Biochemist: The target is CopC, a copper resistance protein from Neokomagataea. Where is the binder meant to sit?

Structural biologist: On a methionine-rich loop, a nearby strand and an adjacent loop carrying acidic residues. All the structures and binding changes here are computed predictions rather than experimental observations.

Biochemist: The target sequence is: MRTKIAILAASFVALSAAPSVQAHAKLLTETPAINASGTAPAQITLNFSEKLVPAFSRVMLKMVSMPGMDMPTPQDVTVKSSVSADGKSLVAVPAEALDAGKYVVEYRAVSVDTHTVKGTYMFTVQ

The starting design, a 77-residue minibinder, is: MSELEKEFIIKKEFIIKIAEFYRKGKMSKRLAKLLLRNMKKQFKSLVKENASKIDEKAEKYKKEVEKEYRELKKELS

Predicted complex (target, then binder):
């Protein structure tokens, strides 16, 4: 029974027995945390509830102020954006150490179930 | 004043502010270079997107931005 049915069914793969979950990818935790103020991070990490599609998921970083100066527009800061090995985290590594100022993290996370989650939050480097 | 002229004035004033902070030691050379590079990208896009709208008055403001950019870029080089 196992061998004969498995051969014919294996071509369709997906078992519909999976529980019906209303979960989209959700941002669970981030470092630096939303509105945190502290020393310059070596990287920015966003942890999600579901696995992400690397090709469509990214993090961007912008500087909005420094001590004594507000930027007239958000200023792009070069980061290398990637998805972690377990597929559930977005990681952004700045090309150079972050200067003191306020930063906006902009992210787009596309889960393997094809839902898109977008968001922004801020942190401060002292 | 047109919106395009205002955009050029904002960019000019920002470059002047970057130079001021850099000269006063309030801003690292690294940060000044980053901000100037971003400003160049934004300025080039603004000019490209508005090429048909650049009349003689707007051209004057555009050239003022170019002058400030060149002066600060030389100073940071």

How do they meet?

Structural biologist: From the binder's first helix, I10, F14, K17 and F21 lie along the target's loop between M66 and Q75, joined by M27 from the binder's connecting loop. On the second helix, L31 and L35 cover target M63, M71 and Q75, R30 forms salt bridges with target E96 and D99, and N38 and Q42 add hydrogen bonds.

Biochemist: The first step changes the binder's K to I at position 17. What happens?

Structural biologist: It is predicted to bind worse. Isoleucine rests against target M69 as lysine does, but elsewhere binder I10 leaves target P72, and the R30 salt bridge to target E96 and the Q42 hydrogen bond to target T73 disappear. The branched side chain may subtly disturb how the binder sits. The starting design remains the current lead.

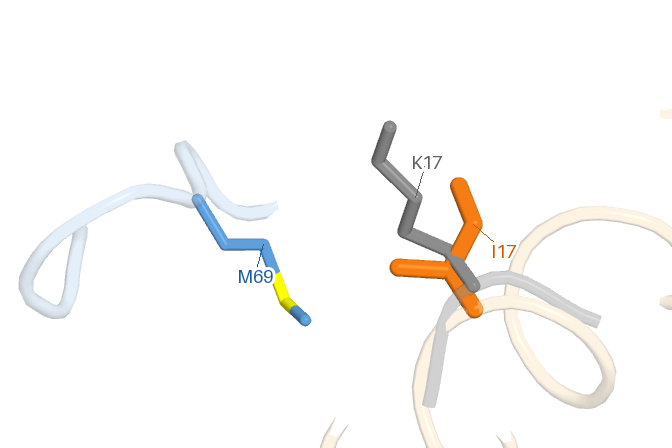
K to I at position 17 beside target M69, with the old side chain gray, the new one orange and target residues blue. Each close-up shows one of several predicted models, with close polar atoms joined by dashes; the discussion ignores those that don't recur across predictions.

Biochemist: What about R to K at position 30?

Structural biologist: Predicted binding is about the same. Lysine stays against target E96 but gives up the salt bridges to E96 and D99 and the hydrogen bond to the A97 backbone. The contacts don't explain why that costs so little. The current lead keeps arginine.

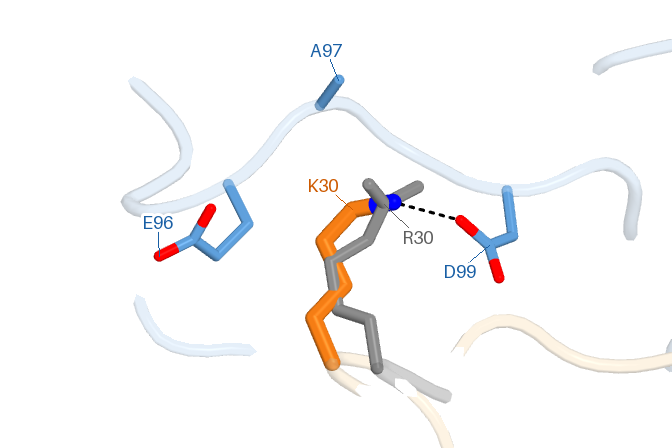
R to K at position 30, with target E96, A97 and D99.

Biochemist: And L to W at position 35, with Q to S at position 42?

Structural biologist: That is a much poorer predicted binder, and we drop it. No reliable placement on the target emerges. Tryptophan may be too bulky for leucine's spot against target M71 and Q75, while serine may be too short to reach T73. Either could be responsible.

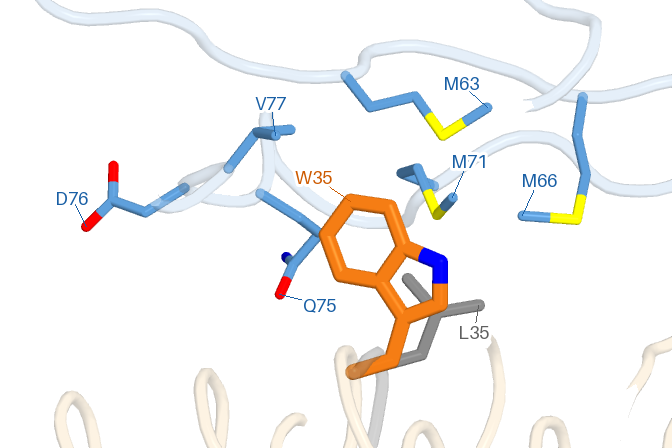
L to W at position 35, with target residues including M63, M71 and Q75.

Biochemist: Next come F to I at position 14, K to I at position 17 and I to M at position 18.

Structural biologist: Together they are predicted to weaken binding greatly. The binder shifts: I14 keeps target P72 and Q75 but loses M71, which I17 now touches, and M18 makes no lasting contact. New contacts form with target T78, A95 and D99, but binder I10, F21 and M27 each lose a partner in the methionine-rich loop. The exchange appears unfavorable, and none of these changes stays.

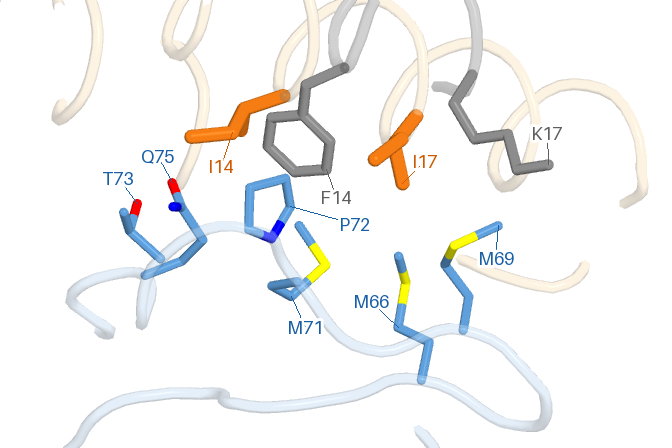
F to I at position 14 and K to I at position 17, with target residues including M69, M71, P72 and Q75.

Biochemist: How about I to V at position 10, K to Y at position 17 and I to N at position 18?

Structural biologist: This variant is predicted to bind far worse and is set aside. Its position on the target is uncertain. Valine shortens the side chain that reaches target P72, tyrosine puts a ring beside M69, and asparagine makes a hydrophobic helix position polar. I can't separate their effects.

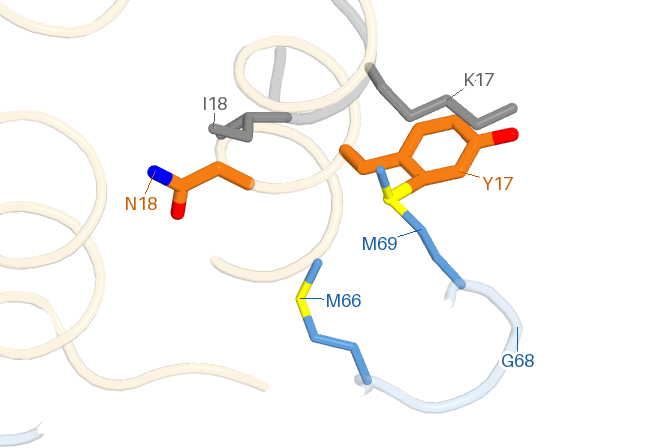
K to Y at position 17 and I to N at position 18, with target M66, G68 and M69.

Biochemist: What does F to L at position 14 do alone?

Structural biologist: It is predicted to weaken binding severely, leaving no dependable bound arrangement. Phenylalanine spans target M71, P72 and Q75, and aromatic faces pair well with methionine and proline. Leucine is also hydrophobic, so I infer that the ring's size and flat shape matter. F14 stays.

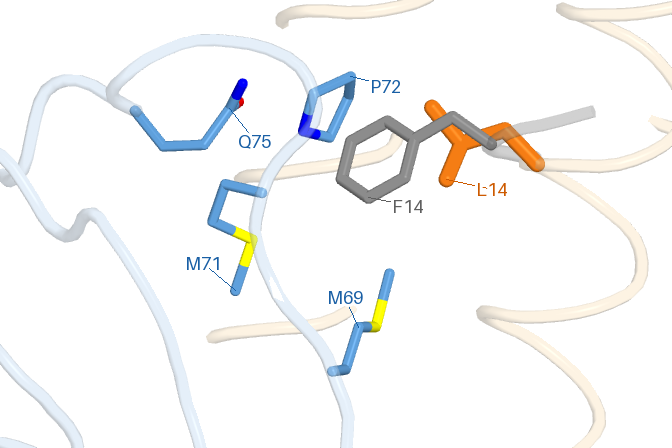
F to L at position 14, with target M69, M71, P72 and Q75.

Biochemist: Then I to M at position 10, F to H at position 14 and R to T at position 30?

Structural biologist: The result is a far poorer predicted binder, so the current lead stands. There is no trustworthy complex to inspect. Histidine offers target M71 and P72 a smaller, more polar ring, methionine is more flexible than the isoleucine at P72, and threonine cannot form salt bridges with E96 or D99. Any of these could contribute.

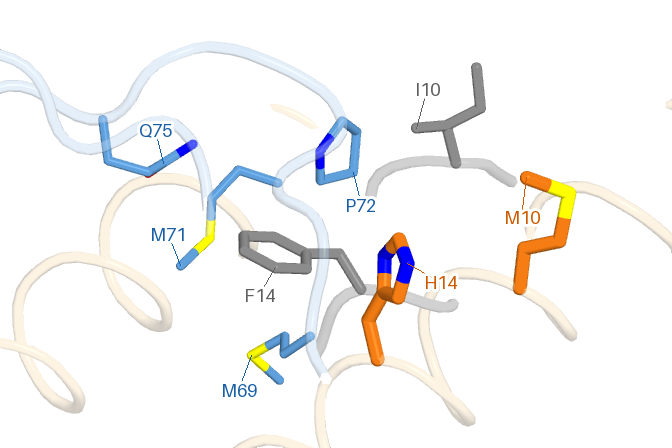
F to H at position 14 and I to M at position 10, with target M69, M71, P72 and Q75.

Biochemist: And L to H at position 35 by itself?

Structural biologist: It is predicted to bind much worse, with no convincing docked structure. Leucine gives target M71 and Q75 a compact, nonpolar partner. Histidine's nitrogens need hydrogen bonds that these methionine-rich surroundings probably cannot supply. We keep L35.

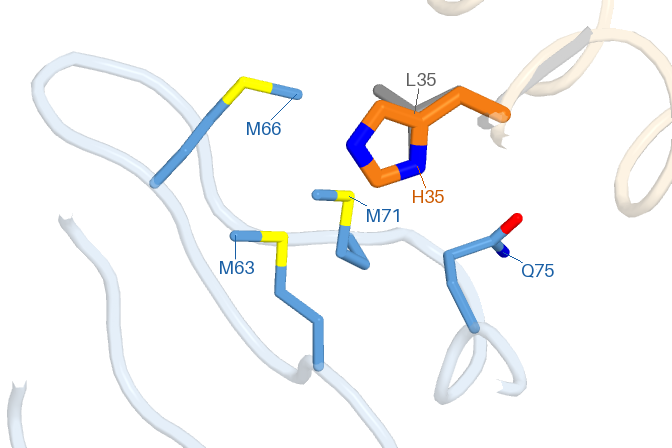
L to H at position 35, with target M63, M66, M71 and Q75.

Biochemist: What about R to Q at position 23?

Structural biologist: That is a better predicted binder and becomes the current lead. Neither residue makes lasting contact with the target from this spot on the first helix. The change removes a positive charge, but the contacts don't explain the gain.

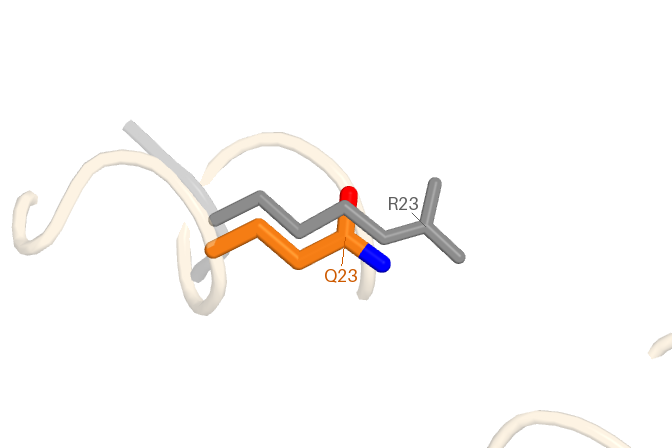
R to Q at position 23, with no target residue near enough to be shown.

Biochemist: On that background, L to M at position 34 and K to Q at position 57?

Structural biologist: The pair is predicted to strengthen binding, and both join the current lead. Methionine lies against target V77 just as leucine does, and its flexibility may allow a closer fit. Position 57, on the third helix, has no persistent target contact either way. Neither change can take the credit alone.

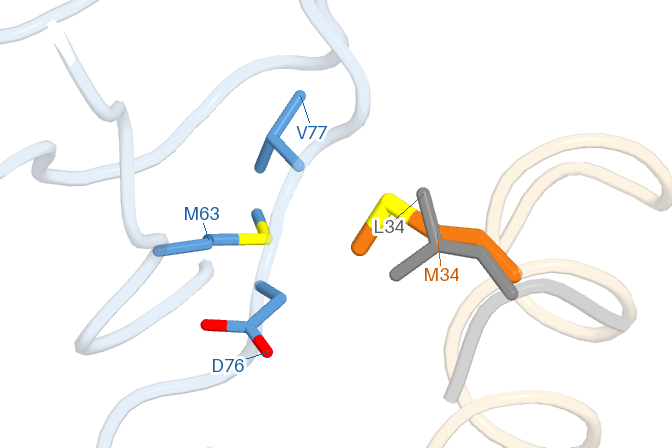
L to M at position 34, with target M63, D76 and V77.

Biochemist: Now F to T at position 14, R to I at position 30 and N to H at position 38?

Structural biologist: That combination is predicted to bind far worse and is discarded. No binding position is well supported. In the current lead, F14 covers target M69, M71, P72 and Q75, R30 bonds to A97 and D99, and N38 hydrogen bonds to Q75 and the D76 backbone. Replacing them together probably undermines both helices' hold.

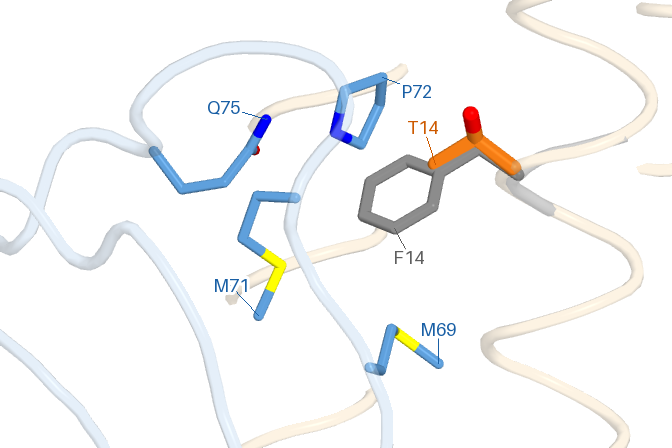
F to T at position 14, with the variant laid onto the earlier design's pose beside target M69, M71, P72 and Q75.

Biochemist: What about K to E at position 26, M to E at position 27 and L to F at position 35?

Structural biologist: They make a much poorer predicted binder. E26 loses a marginal contact with target M66, and E27 trades contacts with M66 and M69 for a negative charge near D99. Binder R30 gains a salt bridge to target E96, but the hydrogen bonds from binder S28 to D99 and from R30 to A97 vanish. F35 touches more of the target than leucine, adding M63, M66 and M69. Charge repulsion is a plausible culprit, though the ring may also crowd the site. The current lead is unchanged.

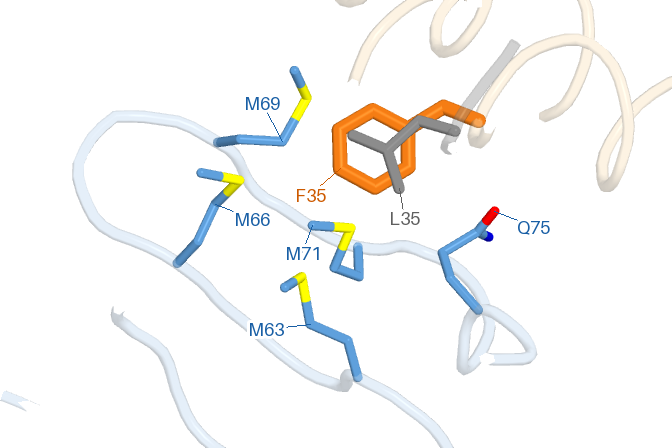
L to F at position 35, with target M63, M66, M69, M71 and Q75.

Biochemist: And K to R at position 17 with Q to R at position 42?

Structural biologist: Predicted binding is essentially unchanged. Q42 only grazes the target in the current lead, whereas R42 hydrogen bonds to T73 and the P74 backbone. Binder L31 also gains target M66, but R17 loosens the contact with M69. These effects may cancel, or exposed hydrogen bonds may add little. The pair is not adopted.

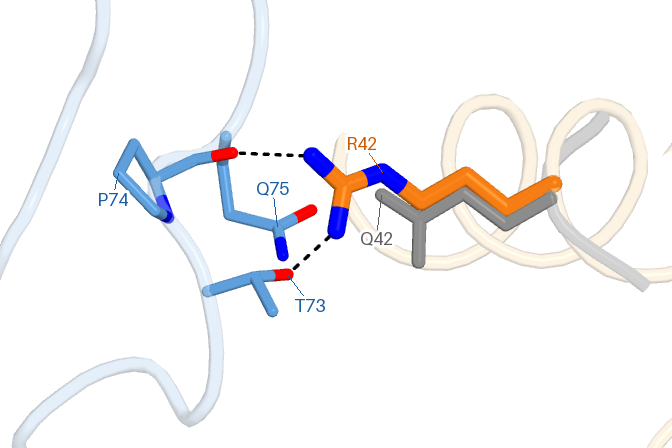
Q to R at position 42, with target T73, P74 and Q75.

Biochemist: Next is F to M at position 14 with R to K at position 30.

Structural biologist: This is predicted to weaken binding sharply, so we leave it. M14 keeps target M71, P72 and Q75 but loses M69. K30 forms a salt bridge with E96 while abandoning A97 and D99. Since that lysine is tolerated in the starting design, I suspect the missing ring, although this step doesn't isolate it.

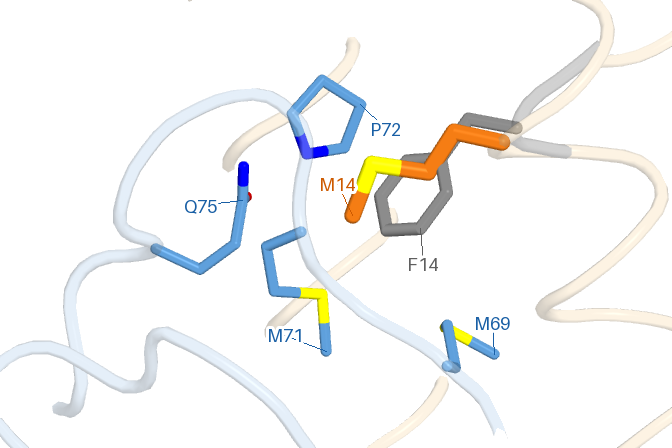
F to M at position 14, with target M69, M71, P72 and Q75.

Biochemist: What does K to R at position 17 do on its own?

Structural biologist: It is predicted to bind about equally well. Arginine only brushes target M69, where lysine makes fuller contact. Both are long, flexible and positive, which may make them interchangeable here. The current lead stays as it is.

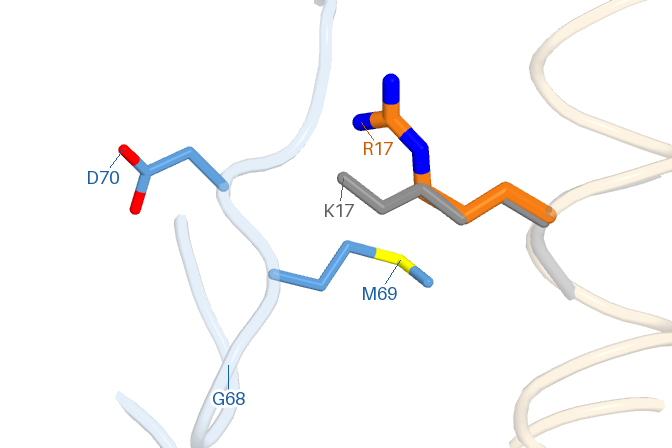
K to R at position 17, with target G68, M69 and D70.

Biochemist: And K to R at position 17 together with M to A at position 27 and M to Q at position 39?

Structural biologist: That design is predicted to bind better and becomes the current lead. R17 now lies against target M69 and hydrogen bonds to the G68 backbone. A27 gives up M69 and most contact with M66, which binder L31 picks up. Q39 turns a faint contact with target Q75 into a hydrogen bond, while binder N38 loses its own bond to Q75 and rests against Q75 and D76. Since R17 alone is neutral, the gain seems to need at least one of the other changes.

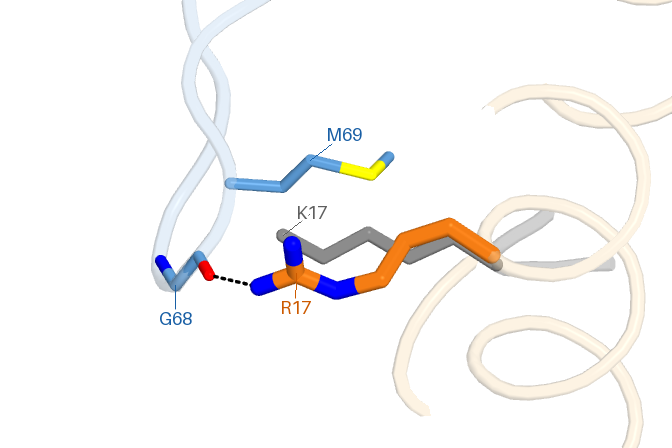
K to R at position 17, with target G68 and M69.

Biochemist: How about R to N at position 30, L to R at position 31 and L to Y at position 35?

Structural biologist: It is a far poorer predicted binder, with no credible placement, and we reject it. Asparagine cannot keep the salt bridge to target D99, arginine brings charge to leucine's place against M63 and M66, and tyrosine adds bulk by M71 and Q75. The cost could come from any of them.

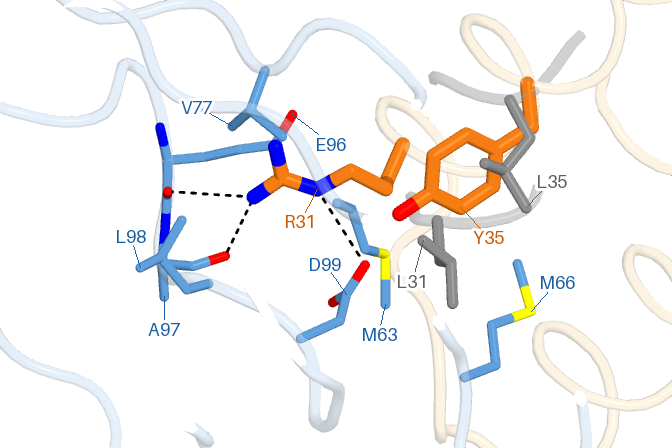
L to R at position 31 and L to Y at position 35, with target residues including M63, M66 and D99.

Biochemist: And F to I at position 21 with A to V at position 27?

Structural biologist: Those are predicted to weaken binding greatly and are not kept. F21 spans target M66, G68 and M69, but isoleucine reaches only M69. V27 makes firmer contact with M66 and binder R30 gains a salt bridge to E96, yet R30 loses A97 and binder S28 loses D99. The missing ring, crowding from valine, or both may unseat this end of the binder.

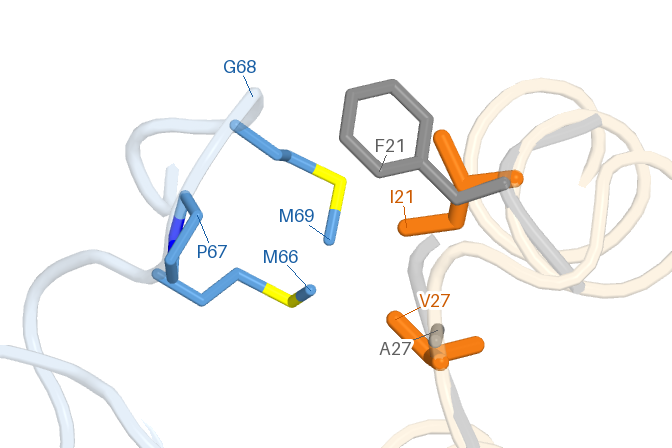
F to I at position 21 and A to V at position 27, with target M66, P67, G68 and M69.

Biochemist: Which design is best overall?

Structural biologist: The current lead, carrying R17, Q23, A27, M34, Q39 and Q57. It is a far better predicted binder than the start, and its interface is modelled with confidence. Its sequence is: MSELEKEFIIKKEFIIRIAEFYQKGKASKRLAKMLLRNQKKQFKSLVKENASKIDEQAEKYKKEVEKEYRELKKELS

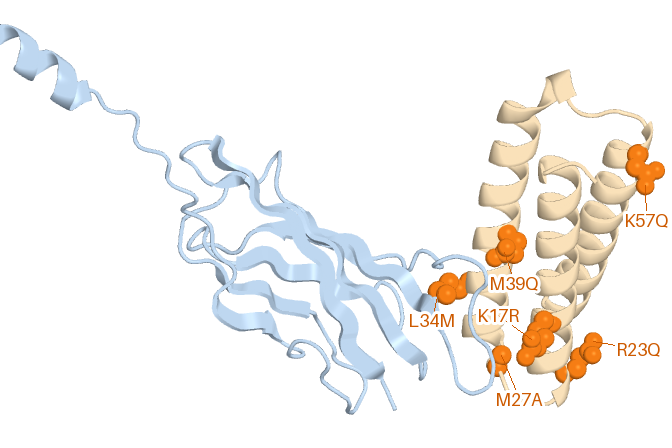
The whole final complex, with the target pale blue, the binder pale orange and side chains that differ from the start as orange spheres.

Biochemist: So what does this target want from a binder?

Structural biologist: The predictions favor a hydrophobic face fitted to its methionines. Binder F14 covers target M69, M71, P72 and Q75, F21 covers M66, G68 and M69, and I10 meets P72. Binder L31 and L35 sit against the methionines from the second helix, with M34 at target V77. The evidence is clearest for F14 and L35, where single changes are very costly.

Around that face, they favor polar partners: binder R17 for the target's G68 backbone, S28 and R30 for D99 and nearby A97, N38 and Q39 for the D76 backbone and Q75, and K41 for the charge on D76. Glutamine at position 23 helps for reasons the contacts don't reveal.

They argue against replacing the ring at 14, putting isoleucine at 17 or putting histidine at 35. Less certainly, because these changes come in combinations, they disfavor losing the ring at 21, adding a large ring at 35, placing charge at 31 or bringing an acidic side chain near target D99.